A glutamate on an exposed loop is the most distinctive residue of this site on a nuclear transport factor 2 family protein from Rheinheimera. Acidic neighbors surround it, and the strands alongside offer a hydrophobic patch. The binder was an antibody Fv. Its structures and all changes in binding came from computer prediction, not from experiments.

Target: MISLNPTIASYWHAFNRHDTEALLSCFDPEAVLLYQNQIWVGCADIQRWQHQHQQQLQLVGAAEQAGQTLVQAKAGQQVWCYMFALQDGKISRLIVEPGVAA

Starting Fv: VH: EVQLQQSGAELVRAGSSVKMSCKASGYTFDDEAMNWVKQRPGQGLEWIGYISPSEDGTKYNEKFKGKTTLTVDKSSSTAYMQLRSLTSEDSAVYFCARRLYPDDKNLPTYWGQGTTLTVSS VL: DIQMTQTTSSLSASLGDRVTISCRASQDIYLIVNWYQQKPDGTVKLLIYYANNLASGVPSRFSGSGSGTDYSLTISNLEQEDIATYFCQQWFQPLRTFGGGTKLEIK

Co-folded model of the target and the binder:
Amino acid sequence: MISLNPTIASYWHAFNRHDTEALLSCFDPEAVLLYQNQIWVGCADIQRWQHQHQQQLQLVGAAEQAGQTLVQAKAGQQVWCYMFALQDGKISRLIVEPGVAA
Amino acid sequence: EVQLQQSGAELVRAGSSVKMSCKASGYTFDDEAMNWVKQRPGQGLEWIGYISPSEDGTKYNEKFKGKTTLTVDKSSSTAYMQLRSLTSEDSAVYFCARRLYPDDKNLPTYWGQGTTLTVSS
Amino acid sequence: DIQMTQTTSSLSASLGDRVTISCRASQDIYLIVNWYQQKPDGTVKLLIYYANNLASGVPSRFSGSGSGTDYSLTISNLEQEDIATYFCQQWFQPLRTFGGGTKLEIK
Repeated sequence: MISLNPTIASYWHAFNRHDTEALLSCFDPEAVLLYQNQIWVGCADIQRWQHQHQQQLQLVGAAEQAGQTLVQAKAGQQVWCYMFALQDGKISRLIVEPGVAA
Repeated sequence: EVQLQQSGAELVRAGSSVKMSCKASGYTFDDEAMNWVKQRPGQGLEWIGYISPSEDGTKYNEKFKGKTTLTVDKSSSTAYMQLRSLTSEDSAVYFCARRLYPDDKNLPTYWGQGTTLTVSS
Repeated sequence: DIQMTQTTSSLSASLGDRVTISCRASQDIYLIVNWYQQKPDGTVKLLIYYANNLASGVPSRFSGSGSGTDYSLTISNLEQEDIATYFCQQWFQPLRTFGGGTKLEIK
């Protein structure tokens, strides 16, 4: 059982459904998305990012660390680490990096 | 060509309110945020907050929540900042600034020319 | 809150010099830092975004570098028009904060 903040839960639901409007509503207008070495800032950028990254991810686990919510998700054998920072019920920053092989 | 044009200098008395504007031109106004920054003489830059047209698109630096109100008019592509209960500490130059992404490009932040506010007793 | 520190408040250099202005964040900001130039007339423009990307129209003698908490702006071959105050600014958090500024004078 993975207990997630409602905004983060909505993010995953929207992401896996490729629901752009719902996905963007999870982000602050000035939100920063770091996808590996690429930076995406604000609604227009994140929309472009989402259109380029349409895959299905299965949640593996979540933990709170240093004021962030860390979520592990996988697509096949690849594990991804998502680090969510929230402010006022919106994602203010999201960092996405590939996980270390187990 | 993108420009942020701010309203002219203001001289106002303490205790009153003032509303200044920042008009964007050279692109279609969108949901991107307009930032506001304060600079007092001899001091650095201080971020006030930002506003976008989205329902949850306003955020303030806590220092300014009781002092400022940010609004936007999409039809005129104009953002506004109102300062209330003015004191000498509010005398400063105020800048607007924003990112622009009109053509799927990651464009850099643009700054308005600044509005000088002088508060007199 | 993330504090941005520019320990050098003013710097004097000669034309043609190479100068480096430093900025330190109170925590890791993942390259999410900009550099701004404010001319003596008060006008502000972006020089460097995302730590090391040169903004449009900015001369190539300006460059940015750094990682983690430590960031730098470098001006090579200093010119008269570079008389200005230089600010770093983090945008890693919604609460944007600026360094205190480094005033560059040419002598």

Binder residues carry a VH or VL label, target residues carry none, and numbering is sequential along each chain. At the start, that glutamate, Glu30, formed salt bridges with VH Arg99 and VL Arg96. Each variant was built on the baseline, the best design so far.

## Variant 1: VH 104, VL 30

VH Asp104Trp and VL Tyr30Ser replaced residues that grazed Arg48 and Leu34, respectively. The predicted effect was negative. No reliable pose emerged, and such faint original contacts did not explain why.

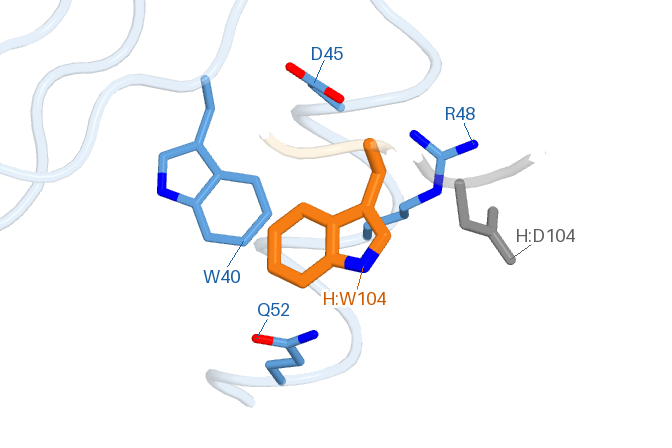
VH Asp104Trp near Asp45 and Arg48, with the old side chain gray, the new one orange and target residues blue. Each close-up shows one of several predicted models, with close polar atoms joined by dashes; the text counts only contacts that most of the models share.

## Variant 2: VL 30

VL Tyr30Ile changed that lightly touching tyrosine alone. Computed binding went up, and this became the baseline. The isoleucine packed against Leu34 and Ile95, probably fitting the hydrophobic patch better in this pose.

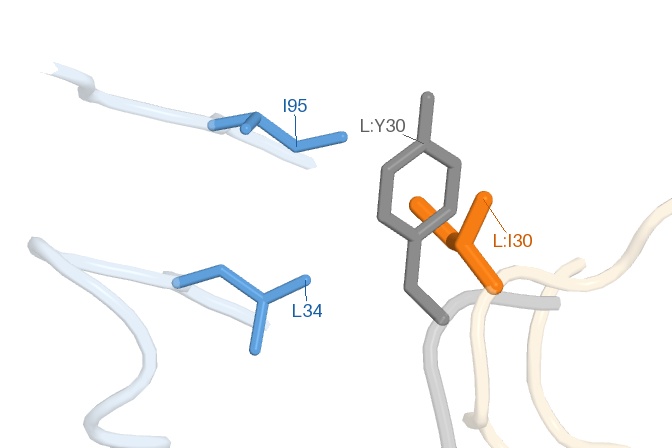
VL Tyr30Ile beside Leu34 and Ile95.

## Variant 3: VH 33 and 106

VH Ala33Asp altered a residue resting on Glu30, and VH Asn106Gly one that brushed Ile39 and Asp45. The pair was predicted to weaken binding greatly. The pose was uncertain, but placing one carboxylate beside another was a plausible cause.

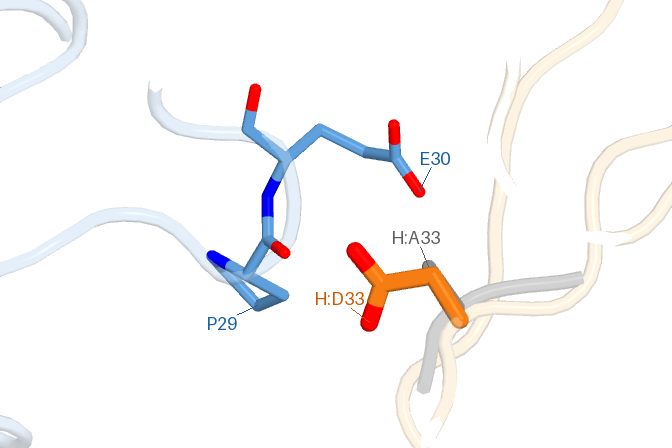
VH Ala33Asp near Pro29 and Glu30, overlaid on the earlier pose.

## Variant 4: VH 57, VL 30, 32 and 93

VH Gly57Tyr replaced a glycine barely reaching Pro29, while VL Ile30Tyr reversed the change at Leu34 and Ile95. VL Ile32Pro altered a residue skimming Val32, Leu34 and Arg93, and VL Gln93Asp one with no steady contact. The result was expected to be a much stronger binder, and all four were carried forward.

The pose shifted. VH Tyr57 packed on Pro29 and Lys90, VL Tyr30 on Leu34, and VL Pro32 on Ile39. VL Asp93 formed a salt bridge with Arg93 and a hydrogen bond with Gln87. Added packing and charge pairing probably helped, though no single change could be credited.

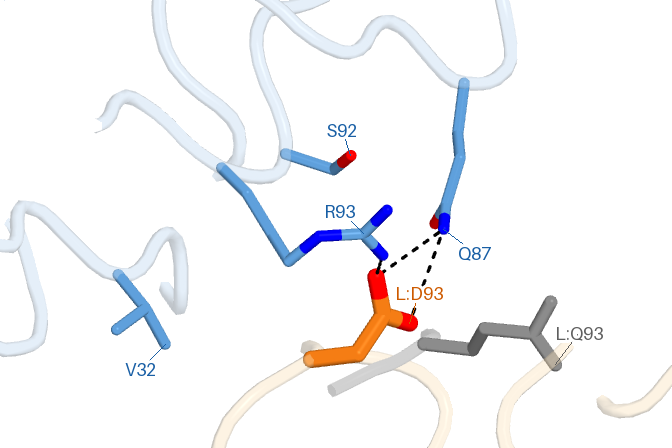
VL Gln93Asp with Gln87, Ser92 and Arg93.

## Variant 5: VH 55 and 101

VH Glu55Asn shortened a side chain lying against Pro29 and Cys43. VH Tyr101Phe removed the hydroxyl from a ring on Glu30 and Val41. Computed binding went down. The ring kept both contacts while VH Asn55 held none steadily, making the lost reach the likelier cause.

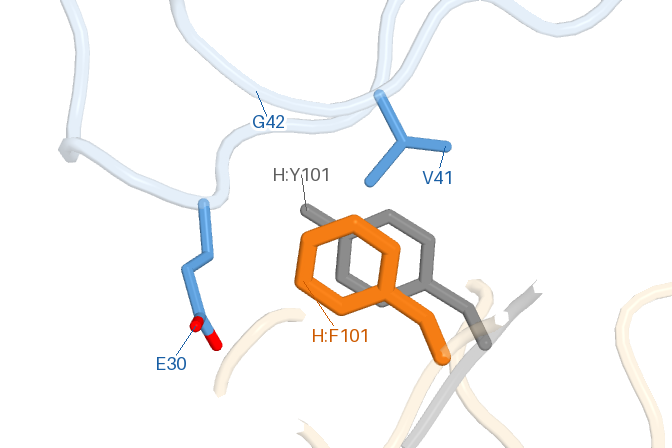
VH Tyr101Phe beside Glu30 and Val41.

## Variant 6: VH 57, VL 30, 93 and 95

VH Tyr57Arg removed the ring on Pro29 and Lys90, and VL Tyr30Phe trimmed the one on Leu34. VL Asp93Phe and VL Leu95Asn replaced two partners of Gln87, the first also paired with Arg93. The set was predicted to be highly damaging and gave no trustworthy pose. Losing a salt bridge and bringing a positive charge near Lys90 may both have contributed.

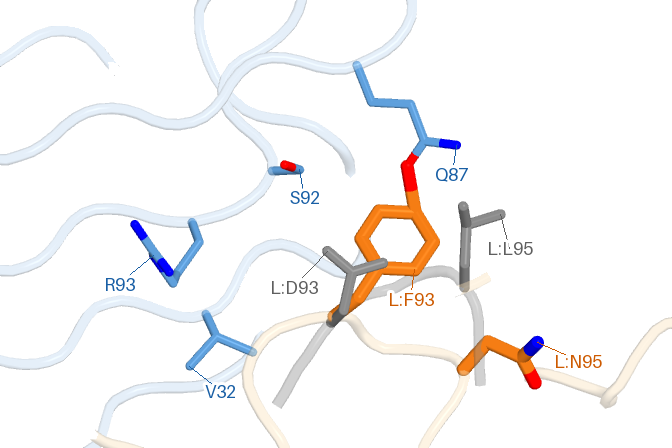
VL Asp93Phe and VL Leu95Asn near Gln87, Ser92 and Arg93.

## Variant 7: VH 57

VH Tyr57Ser tested the ring against Pro29 and Lys90 on its own. Computed binding fell sharply. Serine barely reached Pro29, and VH Glu55 lost Cys43. The broad aromatic face apparently mattered, as it could cover both the proline ring and the lysine's carbon chain.

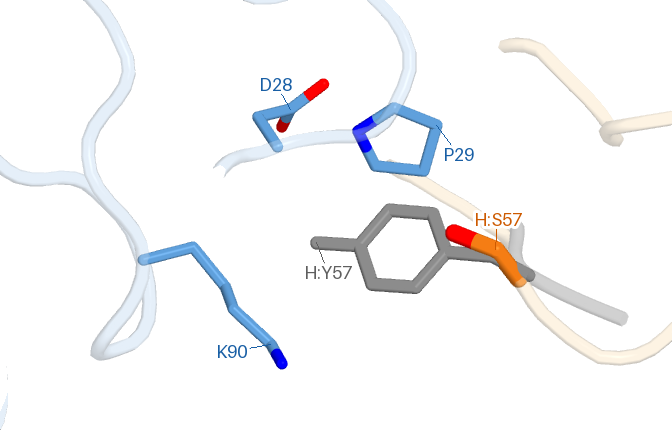
VH Tyr57Ser beside Pro29 and Lys90.

## Variant 8: VH 50 and 57, VL 94 and 95

VH Tyr50Phe deleted a hydroxyl bonded to Asp28, and VH Tyr57Arg replaced the ring on Pro29 and Lys90. VL Pro94Asn changed a residue nestled against Asp28, Glu30 and Ser92, and VL Leu95Ile one against Gln87. The predicted effect was strongly negative. Without a dependable pose, blame could not be divided among the four.

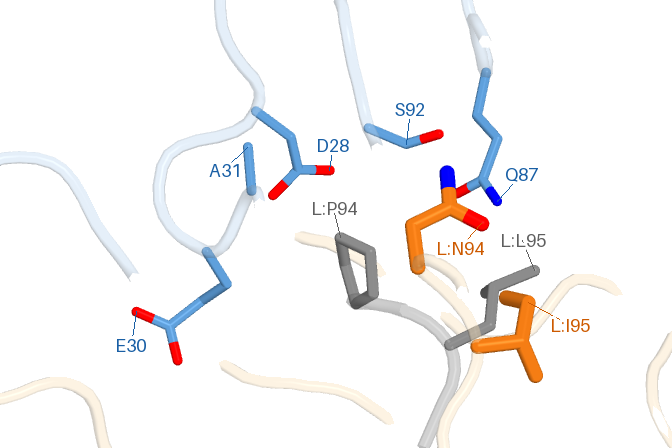
VL Pro94Asn and VL Leu95Ile near Asp28, Glu30, Gln87 and Ser92, overlaid on the earlier pose.

## Variant 9: VH 33 and 101

VH Ala33Ser added a hydroxyl to a residue now only grazing Glu30, and VH Tyr101Phe again trimmed the ring on Glu30 and Val41. Together they were predicted to strengthen binding, and both entered the baseline. VH Ser33 hydrogen-bonded to Glu30, while VH Phe101 kept the same contacts. The new bond was the likelier source of the gain, though neither change was tested alone.

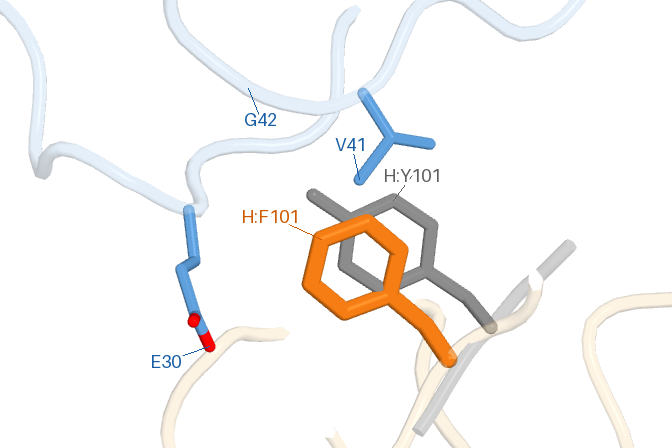
VH Tyr101Phe with Glu30, Val41 and Gly42.

## Variant 10: VL 92

VL Phe92Asp replaced a ring touching Val32, Leu34, Ile39, Arg93 and Ile95. This variant was expected to be a far weaker binder. The aspartate formed a salt bridge with Arg93, but the hydrophobic contacts vanished and the pose shifted. One charge pair seemingly could not make up for uncovering the patch.

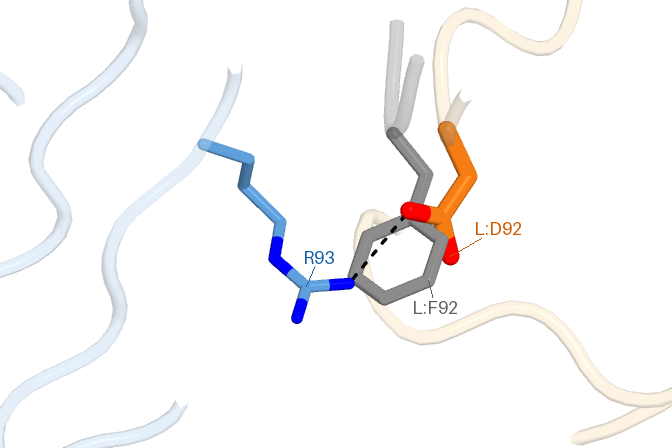
VL Phe92Asp beside Arg93, with the old binder overlaid on the new pose.

## Variant 11: VH 50

VH Tyr50Asn shrank a residue that hydrogen-bonded to Asp28 and packed on Glu30. Computed binding dropped steeply, and no convincing pose remained. Asparagine can donate hydrogen bonds, but probably lacked the reach and surface for both jobs.

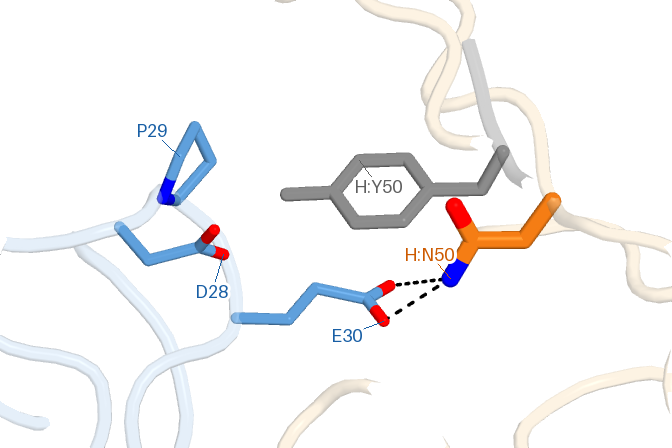
VH Tyr50Asn near Asp28, Pro29 and Glu30.

## Variant 12: VH 50 and 57, VL 92 and 94

VH Tyr50Ser and VH Tyr57Trp changed the rings on Asp28 and Glu30 and on Pro29 and Lys90. VL Phe92Val shrank the residue covering the hydrophobic patch, and VL Pro94His replaced one against Asp28, Glu30, Ala31 and Ser92. The combination was predicted to be severely damaging. Its pose was unresolved, perhaps because so many contacts were disturbed at once.

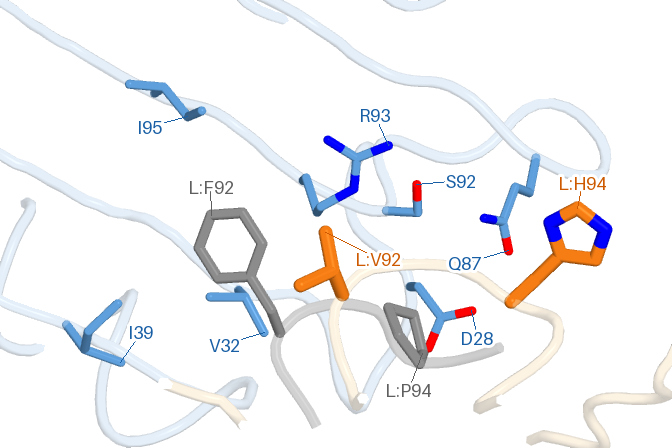
VL Phe92Val and VL Pro94His near Asp28, Val32, Ile39, Ser92 and Ile95, overlaid on the earlier pose.

## Variant 13: VH 33

VH Ser33Gln lengthened the side chain hydrogen-bonded to Glu30. It was predicted to weaken binding substantially. No reliable pose was found, suggesting too little room for glutamine.

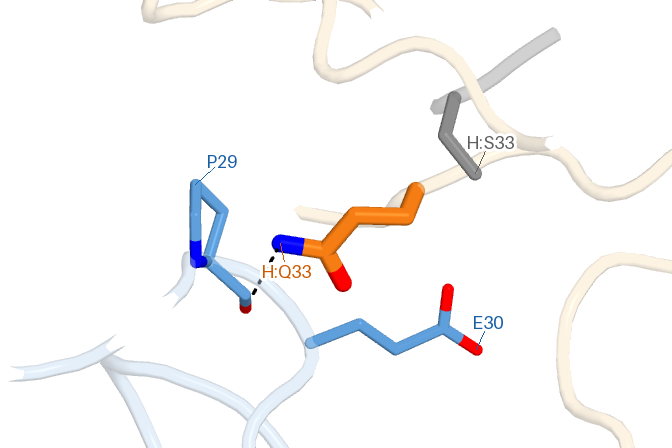
VH Ser33Gln near Pro29 and Glu30.

## Variant 14: VH 33 and 57

VH Ser33Asn changed the same partner of Glu30, and VH Tyr57Leu the ring on Pro29 and Lys90. Computed binding went down a long way. VH Asn33 kept the hydrogen bond and pressed on Glu30, while VH Leu57 reached Pro29 but not Lys90. Crowding, reduced coverage or both could have been responsible.

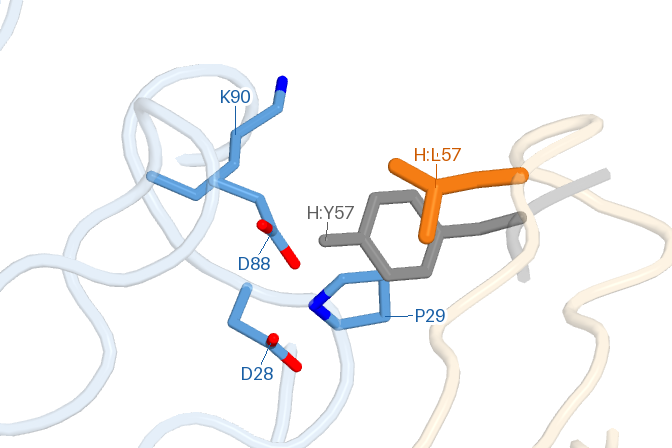
VH Tyr57Leu beside Pro29 and Lys90.

## Variant 15: VH 55, VL 91

VH Glu55Met and VL Trp91Gln replaced residues packed on Pro29 and Val41, respectively. The predicted effect was heavily negative, with no credible pose. Trading a large ring for a polar amide beside a valine was a plausible cause, but was not isolated.

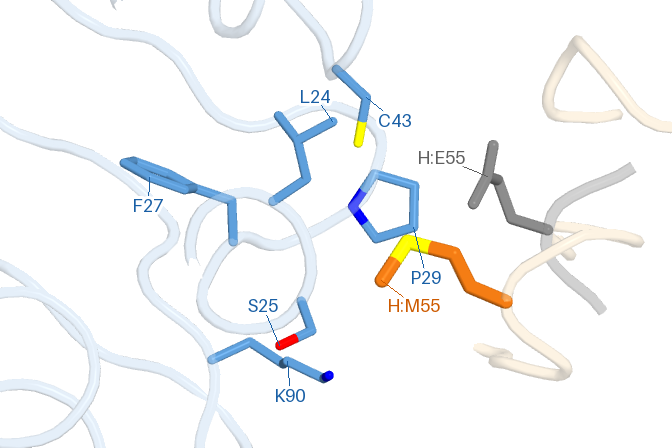
VH Glu55Met near Pro29 and Cys43.

## Variant 16: VL 30

VL Tyr30Ile was tried again, now with the tyrosine packed on Leu34. This time computed binding fell greatly, and the pose became uncertain. The same change had helped in variant 2, so its effect probably depended on the pose and on neighbors altered since, such as VL Pro32.

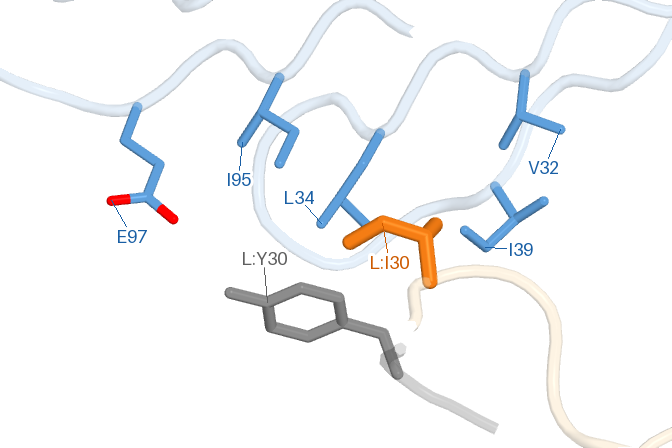
VL Tyr30Ile near Leu34 and Ile95, overlaid on the earlier pose.

## Variant 17: VH 33

VH Ser33Thr added a methyl group to the residue bonded to Glu30. The result was expected to be a weaker binder. The bond survived and threonine packed on Glu30, but VL Phe92 lost Ile39, VL Asp93 lost Ser92 and VL Pro94 lost Ala31. Even this small addition may have nudged the interface out of place.

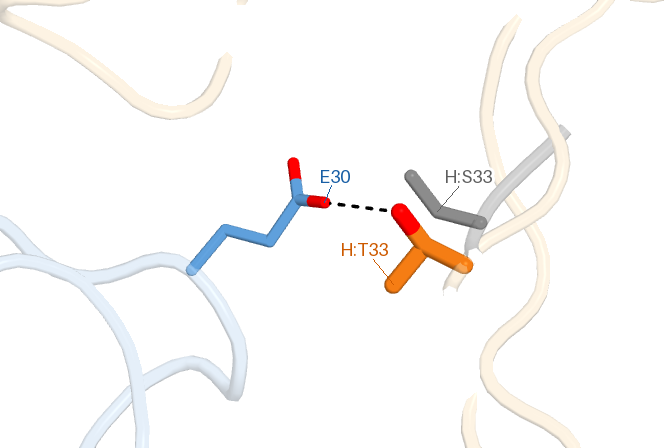
VH Ser33Thr beside Glu30.

## Variant 18: VH 50, VL 50

VH Tyr50Phe removed the hydroxyl bonded to Asp28, and VL Tyr50Arg replaced a residue scarcely touching Ile39. The pair was predicted to be very damaging. VH Phe50 still packed on Glu30 but lost the hydrogen bond, while VL Arg50 stayed peripheral. The missing bond was the clearer suspect, although contacts with Ser92 and Ala31 also disappeared.

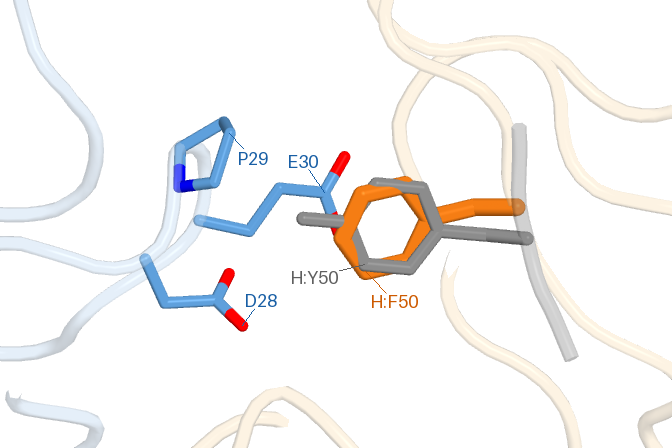
VH Tyr50Phe with Asp28, Pro29 and Glu30.

## What the target wants

Variant 9 was the best design, expected to be a much stronger binder than the start and with a confidently modelled interface. It carried VH Ala33Ser, VH Gly57Tyr, VH Tyr101Phe, VL Ile32Pro and VL Gln93Asp.

Final Fv: VH: EVQLQQSGAELVRAGSSVKMSCKASGYTFDDESMNWVKQRPGQGLEWIGYISPSEDYTKYNEKFKGKTTLTVDKSSSTAYMQLRSLTSEDSAVYFCARRLFPDDKNLPTYWGQGTTLTVSS VL: DIQMTQTTSSLSASLGDRVTISCRASQDIYLPVNWYQQKPDGTVKLLIYYANNLASGVPSRFSGSGSGTDYSLTISNLEQEDIATYFCQQWFDPLRTFGGGTKLEIK

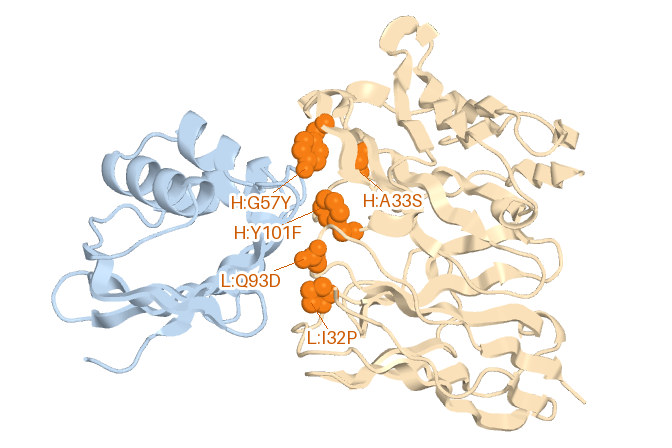
The final complex, with the target pale blue, the binder pale orange and side chains that differ from the start as orange spheres.

Around the acidic loop, the predictions favored a small hydrogen-bond donor at VH 33 for Glu30, and tyrosine at VH 50 to bond with Asp28 while packing on Glu30. Positive partners, never varied, completed this region: VL Arg96 for Glu30, VH Lys59 for Asp28 and Asp88, and VH Lys65 for Asp88.

Elsewhere they favored rings: tyrosine at VH 57 across Pro29 and Lys90, and phenylalanine at VL 92 over Val32, Leu34, Ile39 and Ile95. With less direct evidence, they supported aromatics at VH 101 and VL 91 on Val41, proline at VL 94 against the loop, and aspartate at VL 93 facing Arg93.

The predictions argued against anything larger than serine at VH 33, shrinking the central rings, or trading hydrophobic coverage for one salt bridge. The preference at VL 30 depended on context, with tyrosine favored over isoleucine in the final pose.